# Nanobody design against an Xre/MbcA/ParS-like antitoxin

The target is the antitoxin Xre/MbcA/ParS-like toxin-binding domain-containing protein from Gammaproteobacteria.

Target sequence: MGMLHEKLGLPKGHYYLHVAVLAGLPASLVSDLASELERSPAQIAEWITVSPGSAVMSIQAGEVFCRLIETLDALLELHEGDLGGTLRWLTTPNVVLSNEAPVELLVTEFGTRAVRQAIRAIEYGLPV

Starting nanobody (VHH) sequence, numbered sequentially along the chain: DVQLVESGGGLVQPGGSLRLSCAASGFTFSTRAMSWFRQAPGKEREFIGAISSKGDFTYYAVSEKGRFTISRDNSKNTLYLQMNSLRPEDTAVYYCAAVKRGGMVGSPENYDYWGQGTLVTVSS

The predicted pose of the binder on its target:
Amino acid sequence: MGMLHEKLGLPKGHYYLHVAVLAGLPASLVSDLASELERSPAQIAEWITVSPGSAVMSIQAGEVFCRLIETLDALLELHEGDLGGTLRWLTTPNVVLSNEAPVELLVTEFGTRAVRQAIRAIEYGLPV
Amino acid sequence: DVQLVESGGGLVQPGGSLRLSCAASGFTFSTRAMSWFRQAPGKEREFIGAISSKGDFTYYAVSEKGRFTISRDNSKNTLYLQMNSLRPEDTAVYYCAAVKRGGMVGSPENYDYWGQGTLVTVSS
Repeated sequence: MGMLHEKLGLPKGHYYLHVAVLAGLPASLVSDLASELERSPAQIAEWITVSPGSAVMSIQAGEVFCRLIETLDALLELHEGDLGGTLRWLTTPNVVLSNEAPVELLVTEFGTRAVRQAIRAIEYGLPV
Repeated sequence: DVQLVESGGGLVQPGGSLRLSCAASGFTFSTRAMSWFRQAPGKEREFIGAISSKGDFTYYAVSEKGRFTISRDNSKNTLYLQMNSLRPEDTAVYYCAAVKRGGMVGSPENYDYWGQGTLVTVSS
């Protein structure tokens, strides 16, 4: 299984990812991810709240981007590579998340933890 | 015939605690994920949380404020809800429910068995 993290060429290890985010991740990664997901770059940009026209992501957008990649990789593993199922779960409002789509929670670290907990519930056979 | 019977509700002062029980019969309890819901007057049923069939994972709605704990005892066919630090806004009828096989937790339509509920009133 190819992980999106590796396909996008993101550094391995949290320290080097931290350094890369501080330096500003290339905005071209948005287009690269869009290609991998078979979605428009505008949709990806909306998820990570990045403005068009910037050559690099802000620190905040870069952090959301990395959380999105980590979440997508976990979901792809759960869905055995089914991109449609992965994206459907990620973008469908869920009552257990106060009727927000999981992707909407990724804008903060605490929202991302809530999404990761939902994914862990699925791993334990409690489908959310 | 399937039965889920909640008990343990009643009147409690703010800051108090209650432990609700849900006795199950008529189905294989140990193979079913279970959930607690509540319904305040004039509102829709609200998902509180769920527990896996083996009891090895609990999941709570993000709106749950960390005061409730779900557990189960498969040898007694019983589901529990421990409620601490109760507030007036916790006043509701509390229901246990069994998740449909293949169903997702959270929305009431994904549950095939429901208890009749037990009333919890939090008031001075």

All structures and outcomes here are computed predictions, untested by experiment.

## CDR2 and CDR3 at the target's C-terminal end

Trial 1. Binder D56, in CDR2, lies at the edge of target Y124. What does D56N do to predicted affinity?

Prediction: It decreases sharply, and the binder cannot be placed reliably. Asparagine keeps the size of aspartate but drops its charge, so the charge may matter more than the faint contact suggests. The starting design remains the parent sequence, the best so far and the basis for the next change.

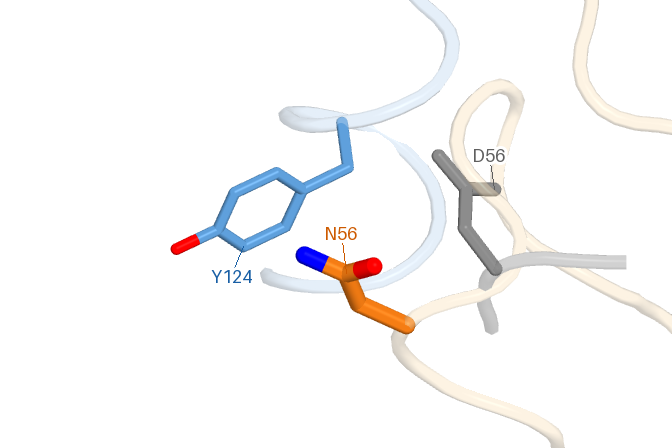
D56N near target Y124, with the old side chain in gray, the new one in orange and target residues in blue. In every panel, a dashed line is a polar contact in that particular model; the description keeps to bonds found in a majority of the models.

Trial 2. Binder V105, in CDR3, rests against target L126 and V128 and forms a backbone hydrogen bond with target P127. How does V105D compare?

Prediction: It scores above the parent sequence and is carried forward. D105 only grazes P127 and V128, without the hydrogen bond, and binder M104 loses target V128. Meanwhile, binder F57 gains target L126, binder A61 gains target V96, and binder V99 gains target P127. Aspartate is a poor partner for these nonpolar residues, so the benefit probably comes from the interface settling differently around it.

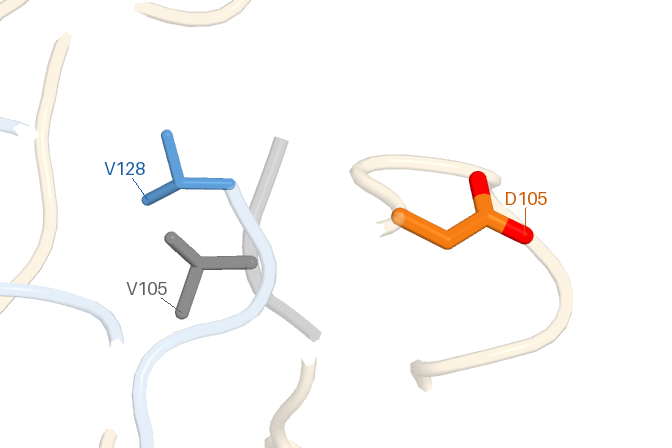
V105D beside target V128, with the two binders superimposed.

Trial 3. Binder F57, in CDR2, lies against target R120, A121, Y124 and L126. What follows from F57K?

Prediction: The variant is predicted to bind far more weakly, with no dependable binding arrangement. Lysine removes a flat, nonpolar ring and puts a positive charge near target R120, and either could be costly.

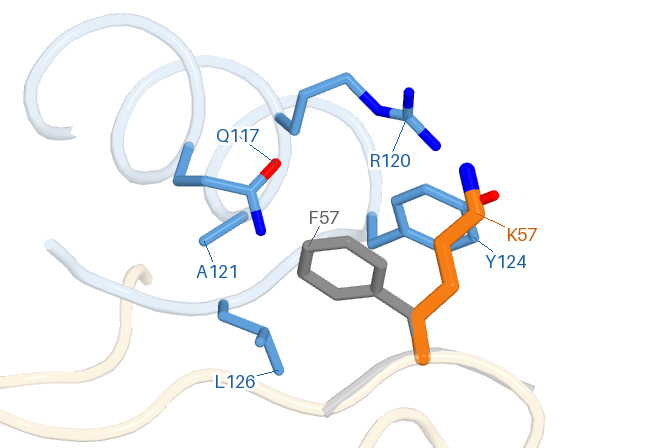
F57K among target Q117, R120, A121, Y124 and L126.

Trial 4. In the current parent sequence, binder M104 in CDR3 nestles among target L78, H79, W89 and I122. How does M104I fare?

Prediction: It underperforms badly in silico, leaving the complex uncertain. Isoleucine is also hydrophobic, but it branches next to the backbone and may lack the reach and flexibility of methionine.

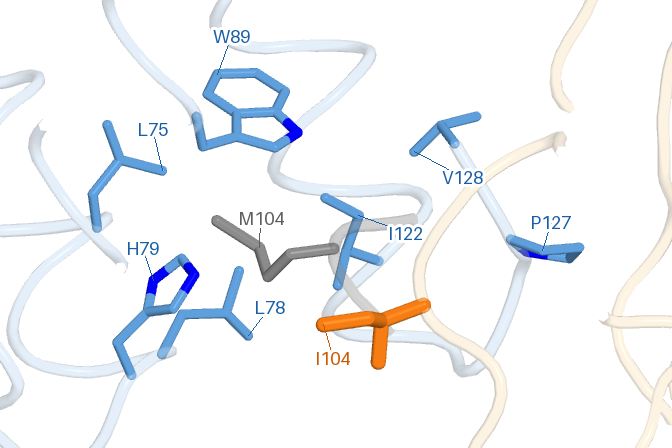
M104I with target L75, L78, H79, W89, I122, P127 and V128.

Trial 5. Binder D56 still brushes target Y124. What is the effect of D56G?

Prediction: The design scores far below the parent sequence and has no reliable placement. Glycine removes the charge, as asparagine does, and may also loosen the CDR2 backbone.

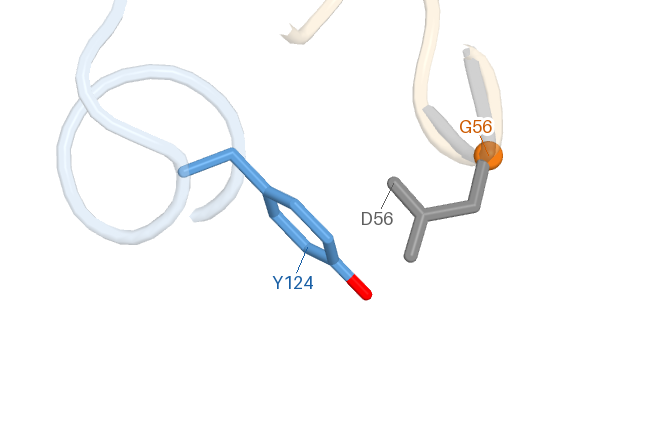
D56G next to target Y124.

Trial 6. Binder R101, in CDR3, makes only glancing contact with target P127. Where does R101L rank?

Prediction: It scores far below the parent sequence, and its position on the target is unresolved. So slight a contact does not explain so large a loss.

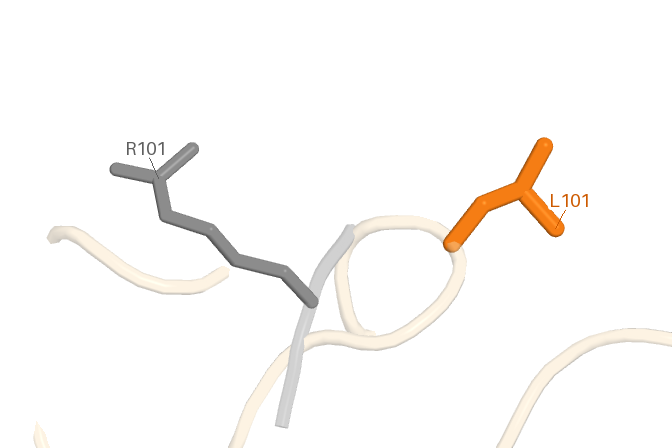
R101L, with no target residue close enough to be drawn.

Trial 7. The ring of binder F57 meets target R120, A121, Y124 and L126. What happens with F57Y?

Prediction: Predicted affinity decreases steeply, and no trustworthy complex emerges. Tyrosine adds only a hydroxyl, which may lack room or a hydrogen-bond partner. Together with F57K, this suggests that the site prefers a wholly nonpolar ring.

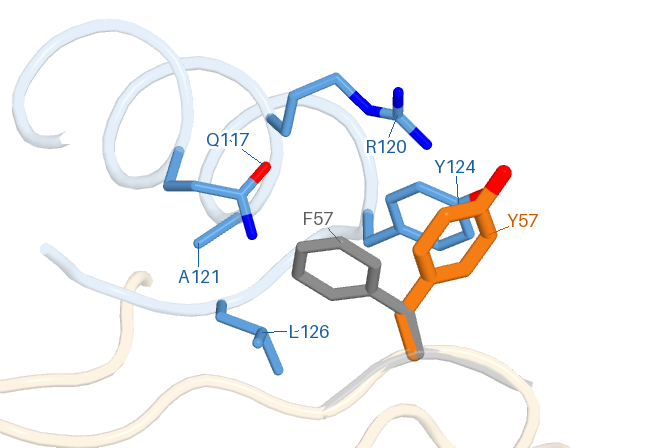
F57Y among target Q117, R120, A121, Y124 and L126.

## CDR3 around target P127 and V128

Trial 8. Binder G106 skims target P127 and V128, at the end of the target chain. How does G106D affect the design?

Prediction: It is predicted to bind much more weakly and cannot be docked with confidence. Glycine lets backbones approach closely, so an added side chain may crowd the target's tail. The new charge could also repel the terminal carboxylate of V128.

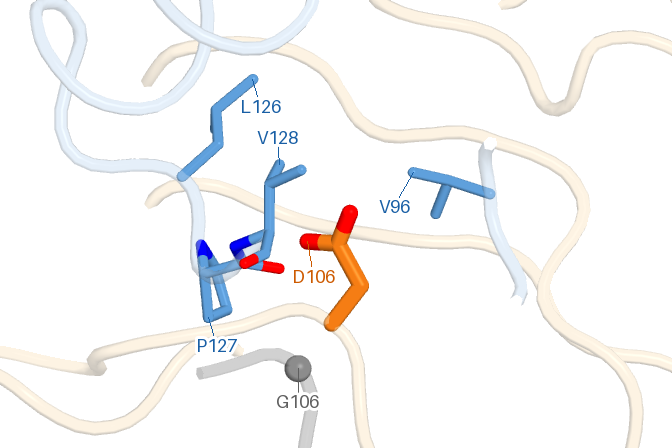
G106D with target V96, L126, P127 and V128.

Trial 9. Binder Y111 presses against target P127. What does Y111I bring?

Prediction: It brings a large decrease in predicted affinity and an uncertain binding mode. Aromatic rings often pair well with proline, and the shorter, branched isoleucine probably cannot supply an equivalent surface.

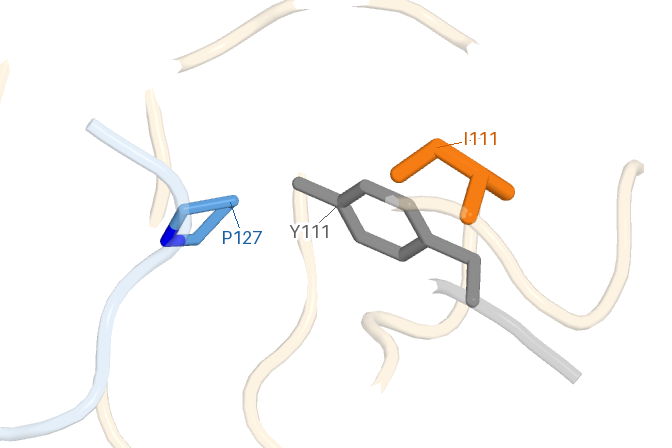
Y111I beside target P127.

Trial 10. The backbone of binder G103 is hydrogen-bonded to that of target V128. How does G103Y perform?

Prediction: The variant underperforms by a wide margin in silico, and its contacts cannot be assigned reliably. A bulky ring may not fit here, or the loop may need backbone angles that favor glycine.

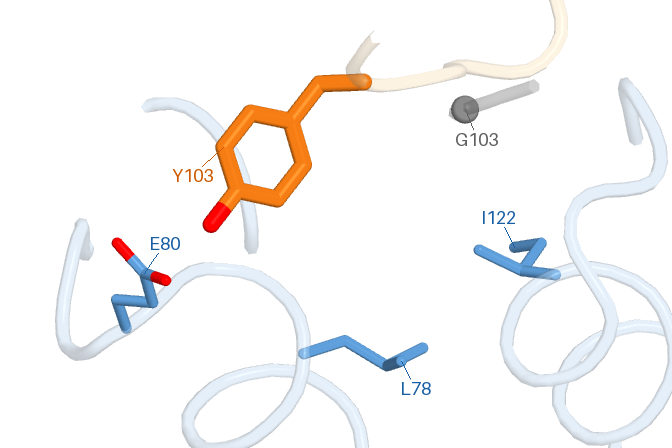
G103Y with target L78, E80 and I122.

Trial 11. Binder N110 sits against target P127. What is expected of N110W?

Prediction: Much weaker binding is expected, with no well-defined complex. Although tryptophan can stack on proline, it is probably too large for the space that asparagine occupies.

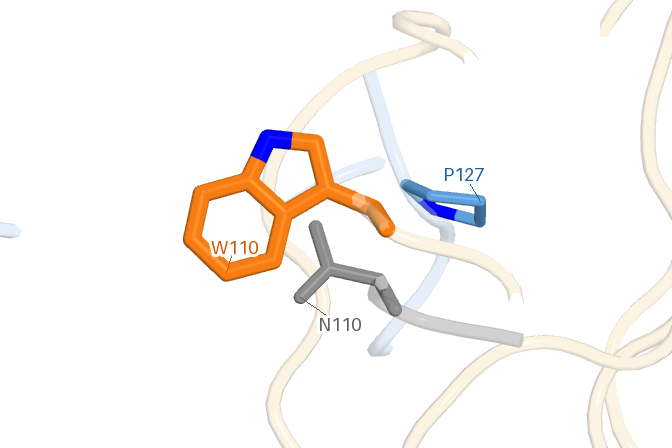
N110W beside target P127.

Trial 12. Binder G103 shares a main-chain hydrogen bond with target V128. Where does G103I leave the design?

Prediction: It scores far below the parent sequence, without a settled position on the target. Both an aromatic and a branched aliphatic residue fare poorly here, which points to a need for glycine's small size or flexibility.

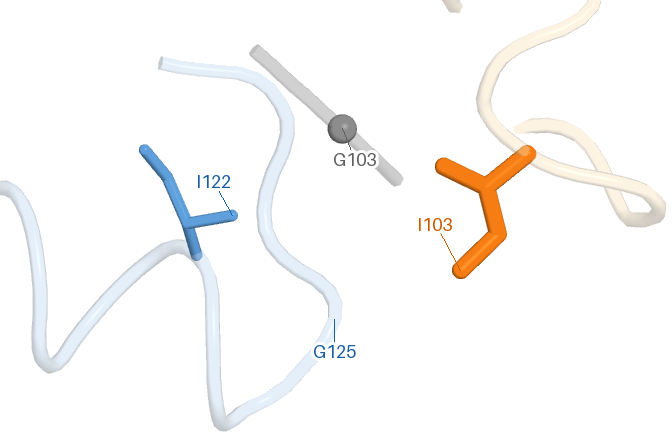
G103I near target I122 and G125.

## CDR3 against the target's helices

Trial 13. Binder M104 reaches target L78, H79, W89 and I122. What results from M104V?

Prediction: Predicted affinity decreases greatly, and the modelled placement is unreliable. Valine shares isoleucine's early branch and is shorter still. Hydrophobicity alone therefore seems insufficient, and methionine's long, unbranched shape may suit either these helices or the loop itself.

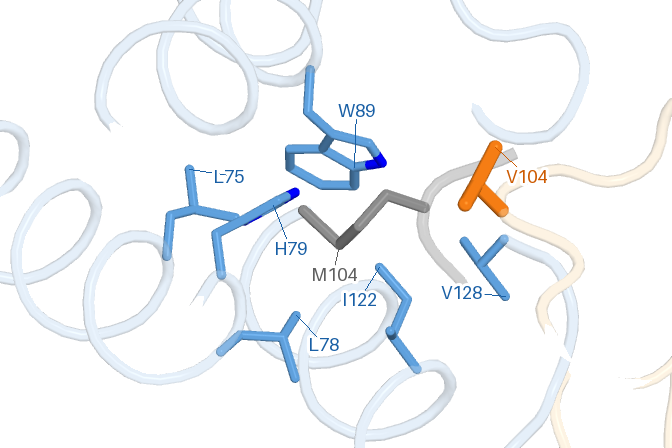
M104V with target L75, L78, H79, W89, I122 and V128.

## CDR2 beside target Y124 and L126

Trial 14. Binder S52 lightly contacts target Y124 and L126. How does S52L compare with the parent sequence?

Prediction: It underperforms severely in silico and yields no credible arrangement. Leucine would suit these neighbors chemically, but there may be room only for a small residue. Losing the serine hydroxyl could also unsettle the loop.

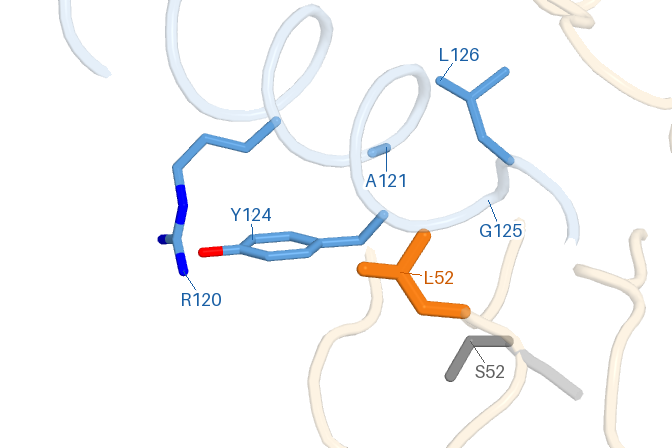
S52L with target R120, A121, Y124, G125 and L126.

Trial 15. Binder A50 is tucked against target L126. What is the outcome of A50G?

Prediction: The variant is predicted to bind more tightly and becomes the parent sequence, now carrying A50G+V105D. G50 scarcely reaches L126, while binder A33 in CDR1 now meets that leucine and binder F47 in the framework gains target V128. Binder F57 loses target L126, binder M104 loses target W89, and binder G103 gives up its hydrogen bond to target V128. Removing the methyl group may let the target's tail settle closer to the body of the nanobody.

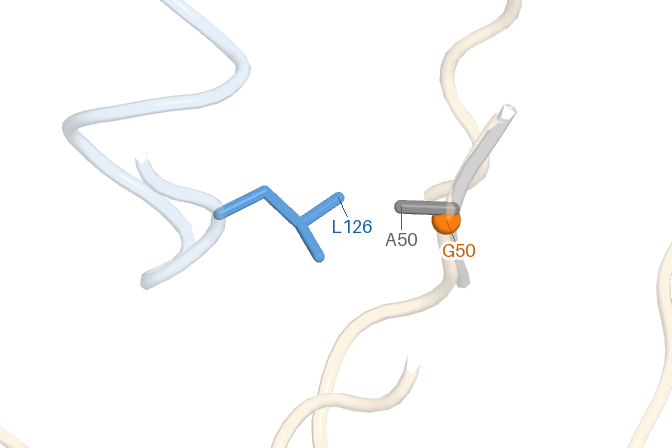
A50G beside target L126.

Trial 16. Binder D56 remains in marginal contact with target Y124. What does D56M do?

Prediction: The change causes a steep decrease in predicted affinity, with the binder's placement in doubt. Asparagine, glycine and methionine differ widely, yet all lack the carboxylate. That group may support the loop or the overall charge balance, though the contacts do not establish its role.

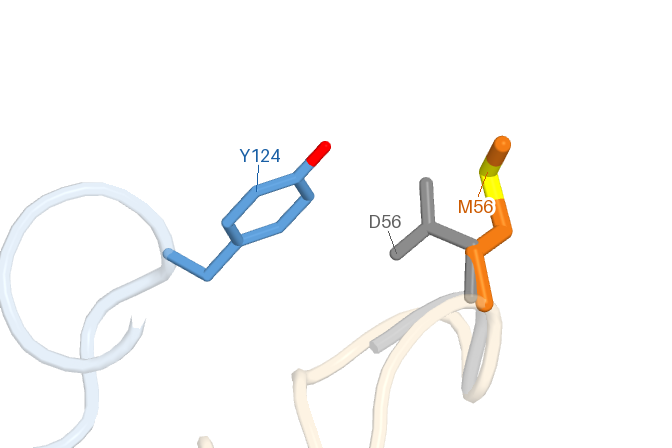
D56M next to target Y124.

## CDR3 along the target's tail

Trial 17. Binder D105 sits at the fringe of target P127 and V128. How does D105Y fare?

Prediction: It scores far below the parent sequence, and no dependable complex is found. With aspartate favored over both valine and tyrosine, this position seems to benefit more from a small, charged residue than from added nonpolar surface.

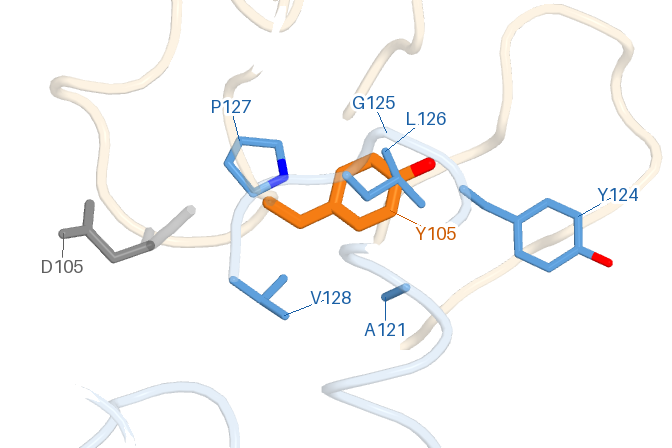
D105Y with target A121, Y124, G125, L126, P127 and V128.

Trial 18. Binder Y111 leans on target P127. What follows from Y111F?

Prediction: The variant is predicted to bind more weakly and is not kept, though the drop is less severe than with Y111I. F111 still rests on P127. The ring appears to preserve the packing, while the hydroxyl adds something that the contacts do not reveal.

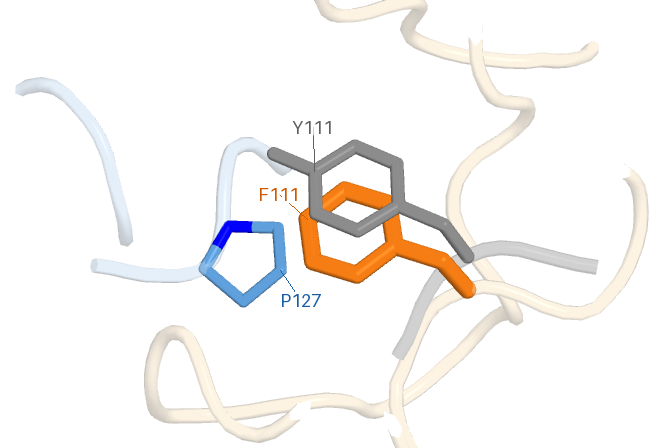
Y111F beside target P127.

## The whole interface

The best design overall is A50G+V105D, which scores far above the starting design and has a confidently predicted interface.

Its sequence: DVQLVESGGGLVQPGGSLRLSCAASGFTFSTRAMSWFRQAPGKEREFIGGISSKGDFTYYAVSEKGRFTISRDNSKNTLYLQMNSLRPEDTAVYYCAAVKRGGMDGSPENYDYWGQGTLVTVSS

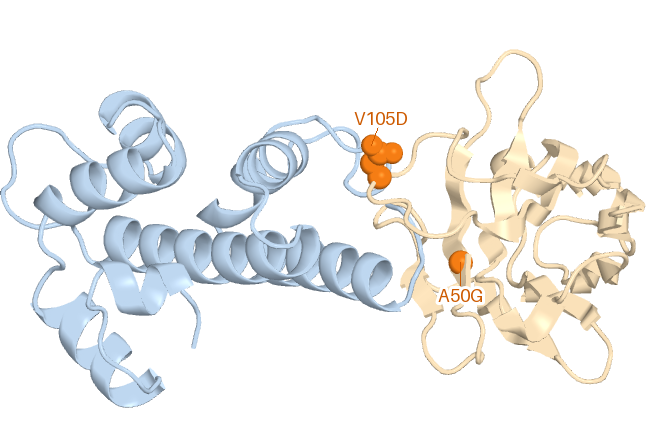
The whole final complex, with the target in pale blue, the binder in pale orange and the changes A50G+V105D marked by orange spheres.

The predictions favor a binder that surrounds the target's nonpolar tail, L126 to V128, while covering the preceding helix and the loop at V96. Binder A33 meets target L126, and binder V99, N110 and Y111 gather around target P127. Target V128 contacts binder F47 and Y59 and forms a backbone hydrogen bond with binder G106.

On the helix, binder F57 covers target R120, A121 and Y124, binder S52 adjoins target Y124, and binder Y59 lies on target Q117, A118 and A121. Target V96 touches binder F47, Y59 and A61 and shares a backbone hydrogen bond with binder V62, which also contacts target L97. No trial varies these residues around V96, so their importance is inferred from the modelled structure alone.

Among the binder side chains tried, the predictions favor phenylalanine at 57, tyrosine at 111, and the compact, polar serine at 52 and asparagine at 110. They prefer glycine at 50, 103 and 106, and aspartate at 56 and 105. R101 and M104 also look worth keeping, although neither is among the main contacts of the final design.

The changes to avoid, by these predictions, are added bulk at the small positions, a polar group at 57, early branching at 104, loss of the ring or hydroxyl at 111, and loss of charge at 56, 101 or 105. Both favorable changes reduce the altered residue's own contact while contacts form elsewhere, which suggests that this target is best served by aromatic packing with enough room for its tail to settle.